# Editing an antibody against a DUF3718 protein

The target is a DUF3718 domain-containing protein from unclassified Colwelliaceae: MKFTKLSIIALLIGISPATFASQYKFVASDDHPLTKVCVAAVQDNLLRYTRTVKNNGFTYQVIANHLKCNEQNIADFAYSYNSLRTAKFINAYKKNPVSFTEIAQYVPADKAQDIVVIKVSSR

The starting binder is an antibody Fv: VH: QVQLVESGGGVVQPGRSLRLSCAASGFTFSDYYMHWVRQAPGKGLEWVALIEYKLGDKYYSDSVKGRFTISRDNSKNTLYLQLKSLRPDDTAVYYCVGWSLSYPEGEFNHWGQGTLVTVSS VL: DIQMTQSPSSLSASIGDRVTITCRASRHIFNFLNWYQHKPGRAPKLLIYEASSLQAGVPSRFSGSGSGTDFTFTISSLQPEDFATYYCQQYFYPKFAFGGGTKVDIK

The two are predicted to dock like this:
């Protein structure tokens, strides 16, 4: 575990946000091309993402604006799993881009050591 | 005001080549997908090719793949279509189309007036 | 390429009539379907995007519905300026296929 010490101007109590590694195992719910795109979106690998989108015959705008992964827009889905480079790329093609915070997501210490299995659906 | 103006059409013999151009103005050309769409005499609309604006990915209909090349020059706000190995069934009006569904007020969808290509021996 | 089957290929109608045109995709395209109006000597004009959304500046007598593979376009009360050819177009896959068109003529 890593601790970041904060210089809190207002407080004498040293509040240190802990940075933890989260391990996700993403399992596709089916072999559908859109499900493959959803899985690629959460791996934070932009080359893999763009190749997956193109090779399955989609445009980046169609995917960014309309694909839902686990009932979330694909950019929000990627962001929620710390796939930040891919989330920013997808967001740039959205009709209404959102601001993403580029800080590591906080994970409670008692859950940081577990592998969390995420079933991925494009439906 | 969005304007798309095609040029380079004409009469050519089968097997010859042409290069079509489309001059764009009134929008940030480098942020938009660009298409070519054609209409043969007495026929419906046929999509020809698409070029993406960030990575430059290109897509072609099966009827033109391997013979036509779409390209763009963002510094000149110009879309191109290189037509090679022309056949009589490539005779059509060719439209330049600017497209984006990431447009705040609906869909960006603007067409030029077209340029006629006639392939005849 | 995806096949878009549009019907009818032509129809005759009177001013004030309700006109209905259908479009069927050979593959599931969700709601990624446009409807265009095309008049001779003019460029095509987008009327409906995303199967059912009205493009800005288009009269409300035009409407669209459907998703998946089956789509419907309706003119609720035909006007003199509505005599044209209408096309559906899919844009889910990059090979953006058009339907064969429906010519709407005055009766």
């Amino acid at each position: 575990m890593k601790f970041t010490k904060l210089s809190i101007i207002a407080l004498l109590i040293g509040i240190s946000p802990a940075t933890f590694a989260s391990q996700y195992k993403f399992v596709a719910s089916d072999d559908h091309p859109l499900t493959k795109v959803c899985v690629a979106a959460v791996q934070d690998n932009l080359l893999r993402y763009t190749r997956t989108v193109k090779n399955n015959g989609f445009t980046y705008q169609v995917i960014a604006n309309h694909l839902k992964c686990n009932e979330q827009n694909i950019a929000d889905f990627a962001y929620s799993y710390n796939s930040l480079r891919t989330a920013k790329f997808i967001n740039a093609y959205k009709k209404n881009p959102v601001s993403f915070t580029e800080i590591a997501q906080y994970v409670p210490a008692d859950k940081a050591q577990d592998i969390v299995v995420i079933k991925v659906s494009s439906r | 005001q969005v304007q798309l103006v095609e040029s380079g059409g004409g009469v050519v013999q089968p097997g010859r080549s042409l290069r079509l151009s489309c001059a764009a103005s009134g929008f940030t050309f480098s942020d938009y997908y660009m298409h070519w769409v054609r209409q043969a005499p007495g026929k419906g609309l046929e999509w020809v090719a698409l070029i993406e604006y960030k990575l430059g990915d290109k897509y072609y209909s099966d009827s033109v793949k391997g013979r036509f090349t779409i390209s763009r020059d963002n510094s000149k706000n110009t879309l191109y279509l290189q037509l090679k190995s022309l056949r009589p069934d490539d005779t059509a009006v060719y439209y330049c189309v600017g497209w984006s569904l990431s447009y705040p007020e609906g869909e960006f969808n603007h067409w030029g007036q077209g340029t006629l290509v006639t392939v005849s021996s | 390429d995806i096949q878009m089957t549009q019907s009818p290929s032509s129809l005759s109608a009177s001013i004030g009539d309700r006109v209905t045109i259908t479009c069927r995709a050979s593959r599931h395209i969700f709601n990624f379907l446009n409807w265009y109006q095309h008049k001779p000597g003019r460029a095509p004009k987008l009327l409906i995007y995303e199967a059912s959304s009205l493009q800005a500046g288009v009269p409300s007598r035009f409407s669209g519905s459907g998703s998946g593979t089956d789509f419907t376009f309706t003119i609720s009360s035909l006007q003199p300026e509505d005599f044209a050819t209408y096309y559906c177009q899919q844009y889910f896959y990059p090979k953006f296929a058009f339907g064969g068109g429906t010519k709407v003529d005055i009766k």

Numbering runs sequentially along each chain. H: and L: mark the heavy and light chains, and unprefixed residues belong to the target. The heavy chain meets Lys54, Tyr60, Gln61, Phe89 and Tyr93, while the light chain covers Leu34, Phe58, Val62 and His66. All structures and outcomes here are computed predictions, untested by experiment.

## 1. H:D57S, H:S102R, H:G106S

H:Asp57 forms a salt bridge with Lys54 and a hydrogen bond with Tyr60. H:Ser102 hydrogen-bonds to Asn65 and the Tyr93 backbone, and H:Gly106 grazes Lys95. True or false: this candidate is predicted to bind less tightly than the starting design.

True, by a wide margin, and no reliable pose emerges. Losing the carboxylate that links two target residues may contribute. The starting design remains the current lead.

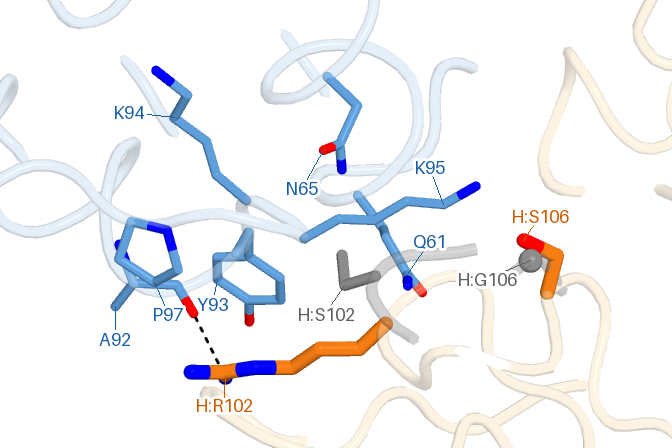
H:S102R and H:G106S near Asn65, Tyr93 and Lys95, with old side chains gray, new ones orange and target residues blue. Each close-up shows one of several predicted models, with close polar atoms joined by dashes; some don't hold up in repeat predictions, and the text doesn't count them.

## 2. H:Y33E, H:K54I, L:F32L, L:F96H

H:Tyr33 lies against Thr59 and Gln61 and bonds to the Tyr60 backbone. H:Lys54 touches Tyr93, L:Phe32 covers Val62 and His66, and L:Phe96 brushes Thr59. How do these edits change affinity?

They probably raise it, and this candidate becomes the current lead. H:Glu33 hydrogen-bonds to Gln61 as H:Tyr53 stops doing so. H:Ile54 rests on Ala92 and Tyr93, L:Leu32 keeps only His66, and L:His96 has no lasting contact. A carboxylate plausibly suits the glutamine amide, and isoleucine the nonpolar patch, but neither edit is tested alone.

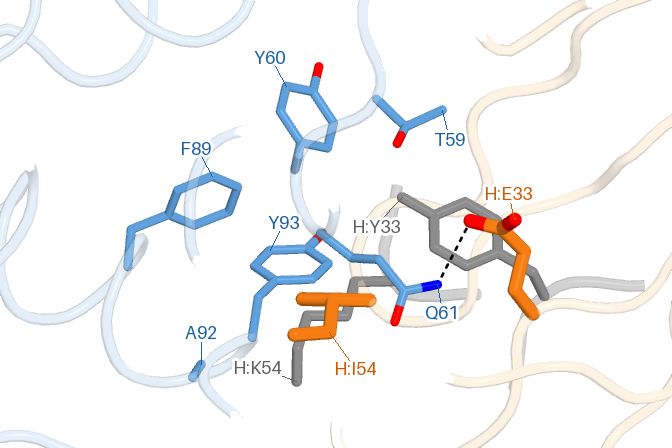
H:Y33E and H:K54I beside Gln61, Ala92 and Tyr93.

## 3. H:E33A, H:E52L, L:F30Y, L:Y93N

H:Glu33 bonds to Gln61, while H:Glu52 touches Tyr60 and bonds to Tyr93. L:Phe30 sits on Leu34, and L:Tyr93 on Phe58. How would you rate these edits for binding?

Very harmful, most likely, so they are dropped. The modelled placement becomes uncertain, perhaps because alanine and leucine cannot supply the glutamates' side-chain hydrogen bonds.

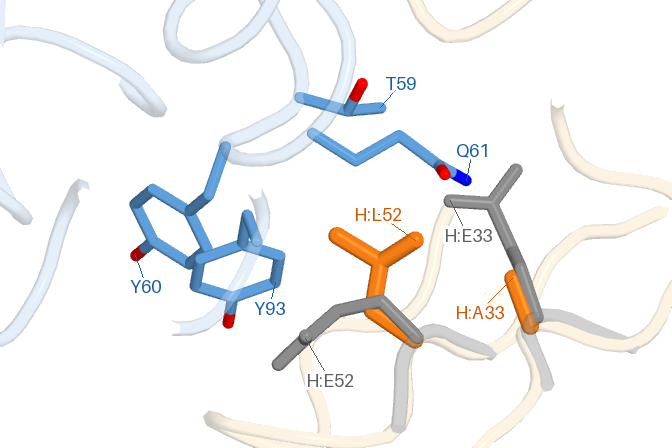
H:E52L and H:E33A, laid onto the lead's pose, near Tyr60, Gln61 and Tyr93.

## 4. H:E33D, H:I54Q, H:S100N, L:F92R

H:Glu33 bonds to Gln61, which H:Ser100 skims. H:Ile54 covers Ala92 and Tyr93, and L:Phe92 covers Leu34 and Phe58. Claim: this candidate is a better binder than the current lead. Agree or disagree?

Disagree; it is predicted to bind far worse, with no dependable pose, and is discarded. Putting polar or charged groups against two hydrophobic patches is a plausible cause.

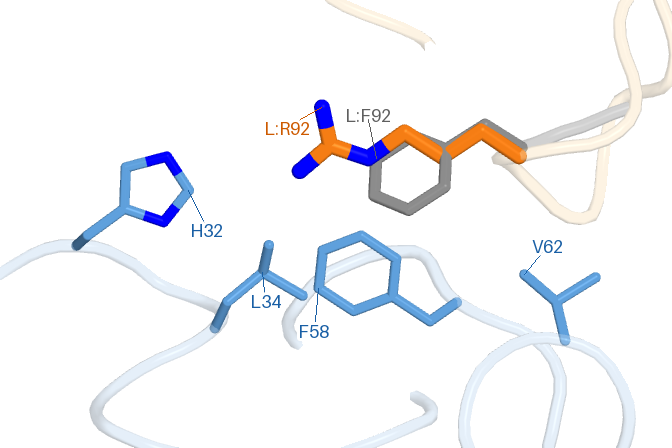
L:F92R, laid onto the lead's pose, near Leu34, Phe58 and Val62.

## 5. H:Y53V, H:L55Q, H:L101V, H:S102R

H:Tyr53 touches Tyr93, and H:Leu55 touches Thr50, Tyr60 and Phe89. H:Leu101 contacts Val62 and Gln61, bonding to the latter through its backbone. H:Ser102 bonds to the Tyr93 backbone. True or false: this candidate should bind less tightly than the current lead.

False; predicted binding is roughly equal, and the lead stays. H:Val53 keeps Tyr93, and H:Gln55 keeps both rings while adding a backbone bond to Tyr93. H:Val101 meets Gln61 and Asn65, and H:Arg102 meets Tyr93 and Lys95, both without the old hydrogen bonds. Gains and losses may cancel. H:S102R alone is thus unlikely to explain candidate 1.

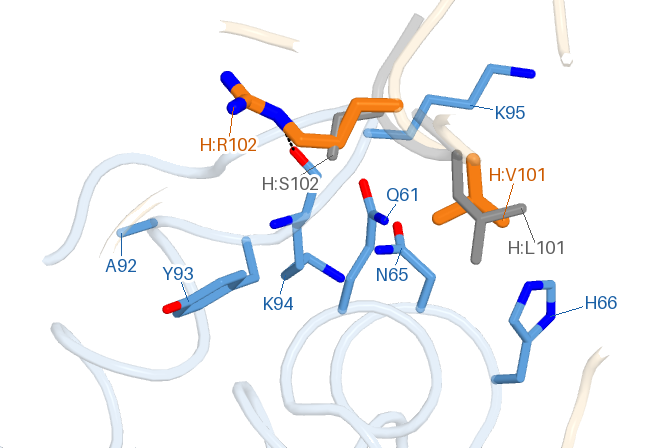
H:L101V and H:S102R near Gln61, Asn65, Tyr93 and Lys95.

## 6. H:E33D, H:E52Y, H:I54S

H:Glu33 bonds to Gln61, H:Glu52 touches Tyr60 and bonds to Tyr93, and H:Ile54 lies on Ala92 and Tyr93. What do these edits do to affinity?

They probably lower it sharply, and none is kept. No trustworthy pose forms. A bulky ring at H:52 might crowd the target's tyrosines, while serine offers little of isoleucine's nonpolar surface.

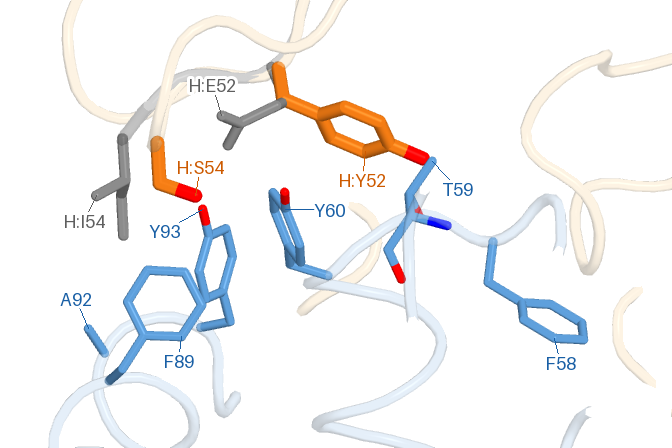
H:E52Y and H:I54S, laid onto the lead's pose, near Tyr60, Ala92 and Tyr93.

## 7. H:L50S, H:Y53A, H:S100A

H:Tyr53 leans on Tyr93, while H:Leu50 and H:Ser100 only graze Thr59 and Gln61, respectively. How do these edits rate for binding?

Strongly harmful, most likely; the lead is unchanged. The candidate has no convincing pose, which such modest contacts do not readily explain. These side chains may also support the antibody's own loops.

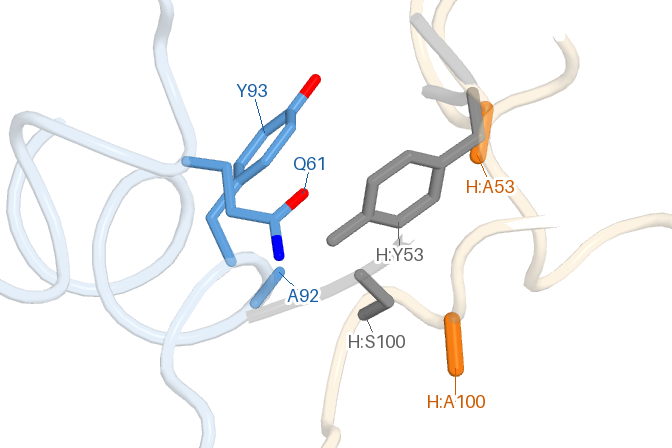
H:Y53A and H:S100A near Gln61, Ala92 and Tyr93.

## 8. H:E33S, H:D57M, H:L101T, L:P94Q

H:Glu33 and the H:Leu101 backbone bond to Gln61, and H:Leu101 also touches Val62. H:Asp57 touches Lys54 and bonds to Tyr60. L:Pro94 sits against Gly57, Phe58 and Thr59. Claim: this candidate binds better than the current lead. Do you agree?

Disagree; its predicted binding is worse, so it is set aside. L:Gln94 gains hydrogen bonds to the backbone of Lys54, Gly57 and Phe58. However, H:Ser33 and H:Thr101 hardly reach Gln61, and H:Met57 loses Tyr60. The lost polar anchors seem to outweigh the new bonds.

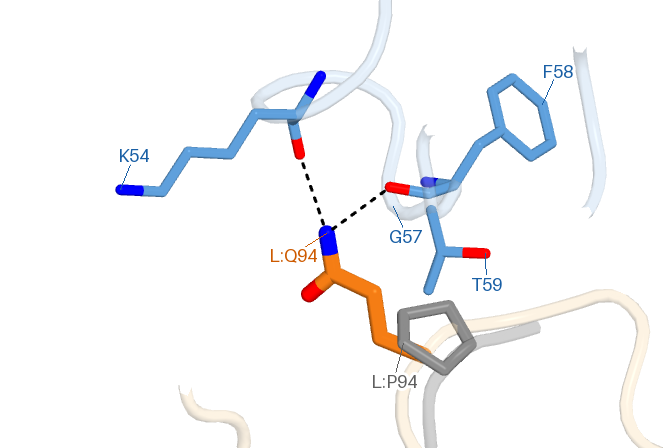
L:P94Q beside Lys54, Gly57, Phe58 and Thr59.

## 9. H:L55E, H:Y103L, L:L32I, L:F92W

H:Leu55 touches Thr50, Tyr60 and Phe89, and H:Tyr103 brushes Lys95. L:Leu32 meets His66, and L:Phe92 meets Leu34 and Phe58. True or false: this candidate is expected to bind less tightly than the current lead.

True, and it is not retained. H:Leu103 and L:Ile32 keep the old partners, and L:Trp92 adds Val62 and His66. H:Glu55 makes the same contacts as candidate 5's glutamine, so burying a charge against Tyr60 and Phe89 may be the cost.

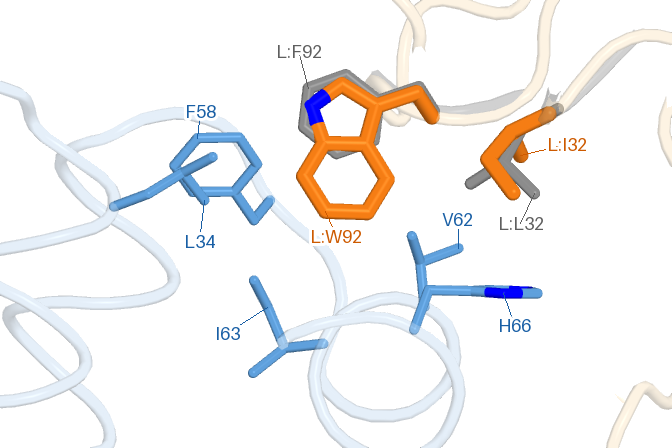
L:F92W and L:L32I near Leu34, Phe58, Val62 and His66.

## 10. H:D57G, H:Y59L, H:S102T

H:Asp57 touches Lys54 and bonds to Tyr60. H:Tyr59 touches Lys54 and Thr59 and bonds to the Phe58 backbone, and H:Ser102 bonds to the Tyr93 backbone. How does affinity respond?

It probably falls steeply, and the lead stands. The pose is unresolved, plausibly because glycine and leucine remove two neighbouring side-chain hydrogen bonds at once.

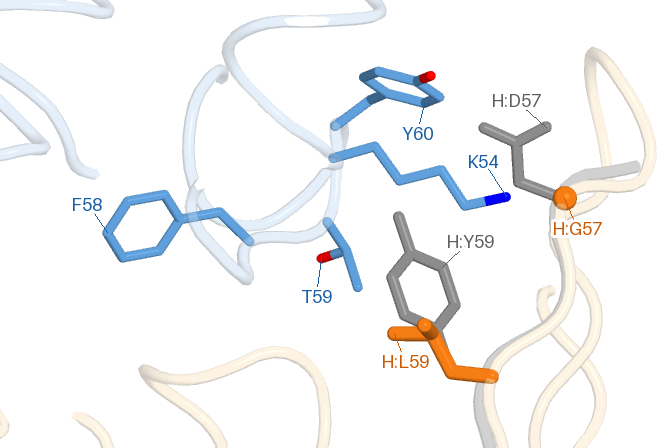
H:Y59L and H:D57G, laid onto the lead's pose, near Lys54, Phe58 and Tyr60.

## 11. H:L55V, L:F92Y, L:P94A

H:Leu55 contacts Thr50, Tyr60 and Phe89. L:Phe92 covers Leu34 and Phe58, and L:Pro94 lies along Gly57, Phe58 and Thr59. How would you rate this set for binding?

Highly beneficial, most likely, and it becomes the current lead. H:Val55 keeps Tyr60 and Phe89, and L:Tyr92 keeps both its partners. L:Ala94 touches Phe58 and forms a backbone-to-backbone hydrogen bond with Gly57. Replacing proline frees a backbone NH, which may help, although the credit belongs to the three edits together.

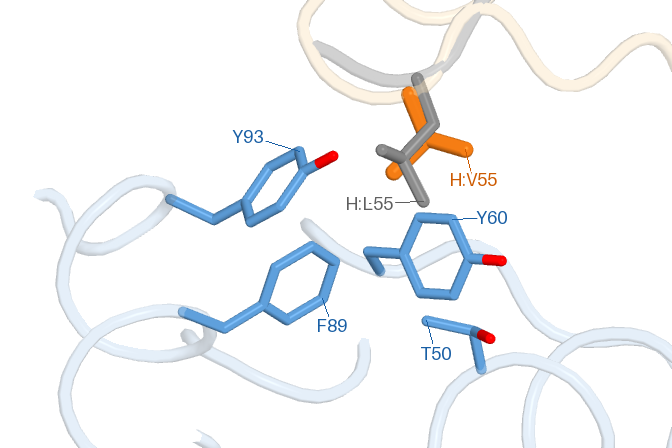
H:L55V near Thr50, Tyr60 and Phe89.

## 12. H:I54L, H:Y59T, L:Y92R, L:A94G

H:Ile54 covers Ala92 and Tyr93. H:Tyr59 touches Lys54, Phe58 and Thr59 and bonds to the Phe58 backbone. L:Tyr92 covers Leu34 and Phe58, and L:Ala94 touches Phe58 and bonds to Gly57. Claim: this candidate outbinds the current lead. Agree or disagree?

Disagree; it is modelled as binding far worse and is dropped. H:Leu54 keeps its contacts, but H:Thr59 and L:Arg92 only skim the target, and L:Gly94 retains just the Gly57 bond. Phe58 loses three close partners, a likely source of the decline.

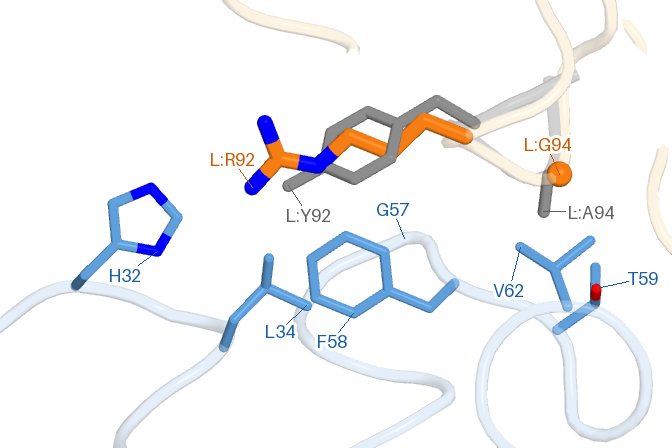
L:Y92R and L:A94G near Leu34, Gly57 and Phe58.

## 13. H:E33D, H:E52D, H:Y53F, L:Y93E

H:Glu33 bonds to Gln61, and H:Glu52 touches Tyr60 and bonds to Tyr93. H:Tyr53 rests on Tyr93, and L:Tyr93 on Phe58. True or false: this candidate is predicted to bind less tightly than the current lead.

False; the two come out about equal, and the lead stays. Both aspartates preserve the hydrogen bonds, and H:Phe53 still meets Tyr93, while L:Glu93 merely brushes Gly57. Shorter acids appear sufficient here, so H:E33D alone probably does not explain candidates 4 and 6.

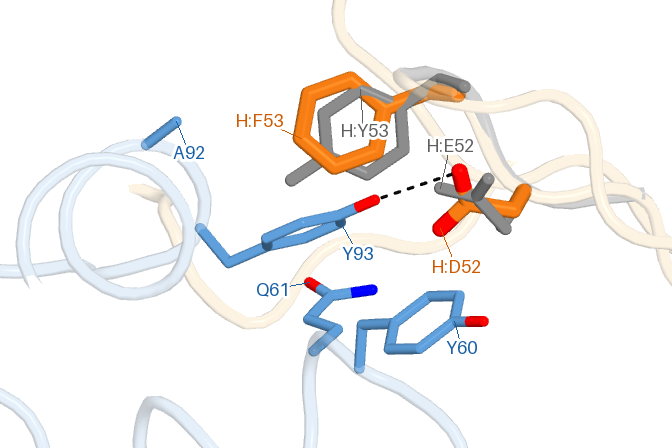
H:E52D and H:Y53F near Tyr60, Ala92 and Tyr93.

## 14. L:L32F, L:Y92F, L:A94T

L:Leu32 meets His66, L:Tyr92 covers Leu34 and Phe58, and L:Ala94 touches Phe58 and bonds to Gly57. How do these edits affect affinity?

They probably lower it greatly, and are rejected. All those contacts survive, and L:Thr94 adds Thr59, but H:Tyr59 loses Phe58 and Thr59, including its hydrogen bond. The branched threonine may displace that tyrosine, though the two restored phenylalanines could also matter.

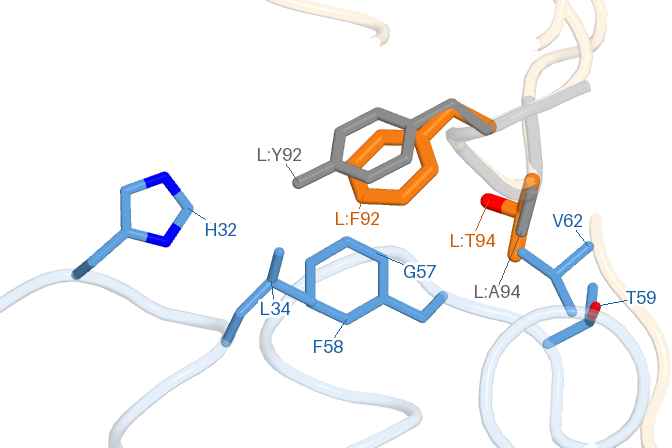
L:A94T and L:Y92F near Leu34, Gly57, Phe58 and Thr59.

## What the predictions favor

Candidate 11 is the best design, with a confidently modelled interface and far better predicted binding than the start. It carries H:Y33E, H:K54I, H:L55V, L:F32L, L:F92Y, L:P94A and L:F96H.

Its sequence is: VH: QVQLVESGGGVVQPGRSLRLSCAASGFTFSDYEMHWVRQAPGKGLEWVALIEYIVGDKYYSDSVKGRFTISRDNSKNTLYLQLKSLRPDDTAVYYCVGWSLSYPEGEFNHWGQGTLVTVSS VL: DIQMTQSPSSLSASIGDRVTITCRASRHIFNLLNWYQHKPGRAPKLLIYEASSLQAGVPSRFSGSGSGTDFTFTISSLQPEDFATYYCQQYYYAKHAFGGGTKVDIK

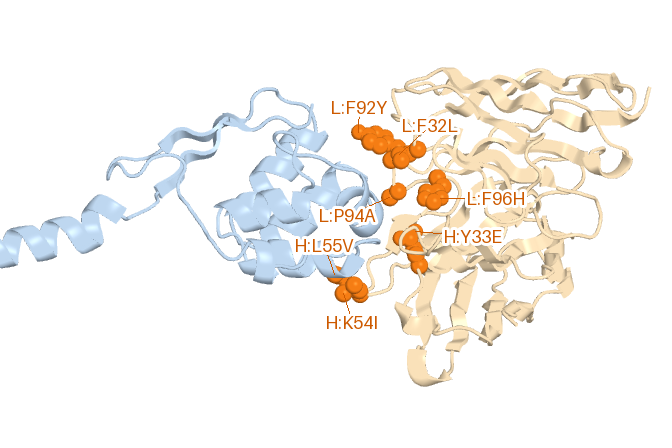
The final complex, with the target pale blue, the binder pale orange and side chains that differ from the start as orange spheres.

The predictions favor acids at H:33 for Gln61, at H:52 for Tyr93 and at H:57 for Tyr60, along with H:Tyr59 bonding to the Phe58 backbone. Around these anchors, they favor branched hydrophobic side chains at H:54, over Ala92 and Tyr93, and at H:55, against Tyr60 and Phe89. On the light chain, they favor tyrosine at L:92 over Leu34 and Phe58, and alanine at L:94, which is small and leaves its backbone free to bond with Gly57.

They disfavor removing those acids, replacing H:Tyr59, putting polar residues at H:54, and charging H:55 or L:92. Extra contacts do not ensure better predicted binding. Because every candidate combines several edits, each single-position preference remains an inference.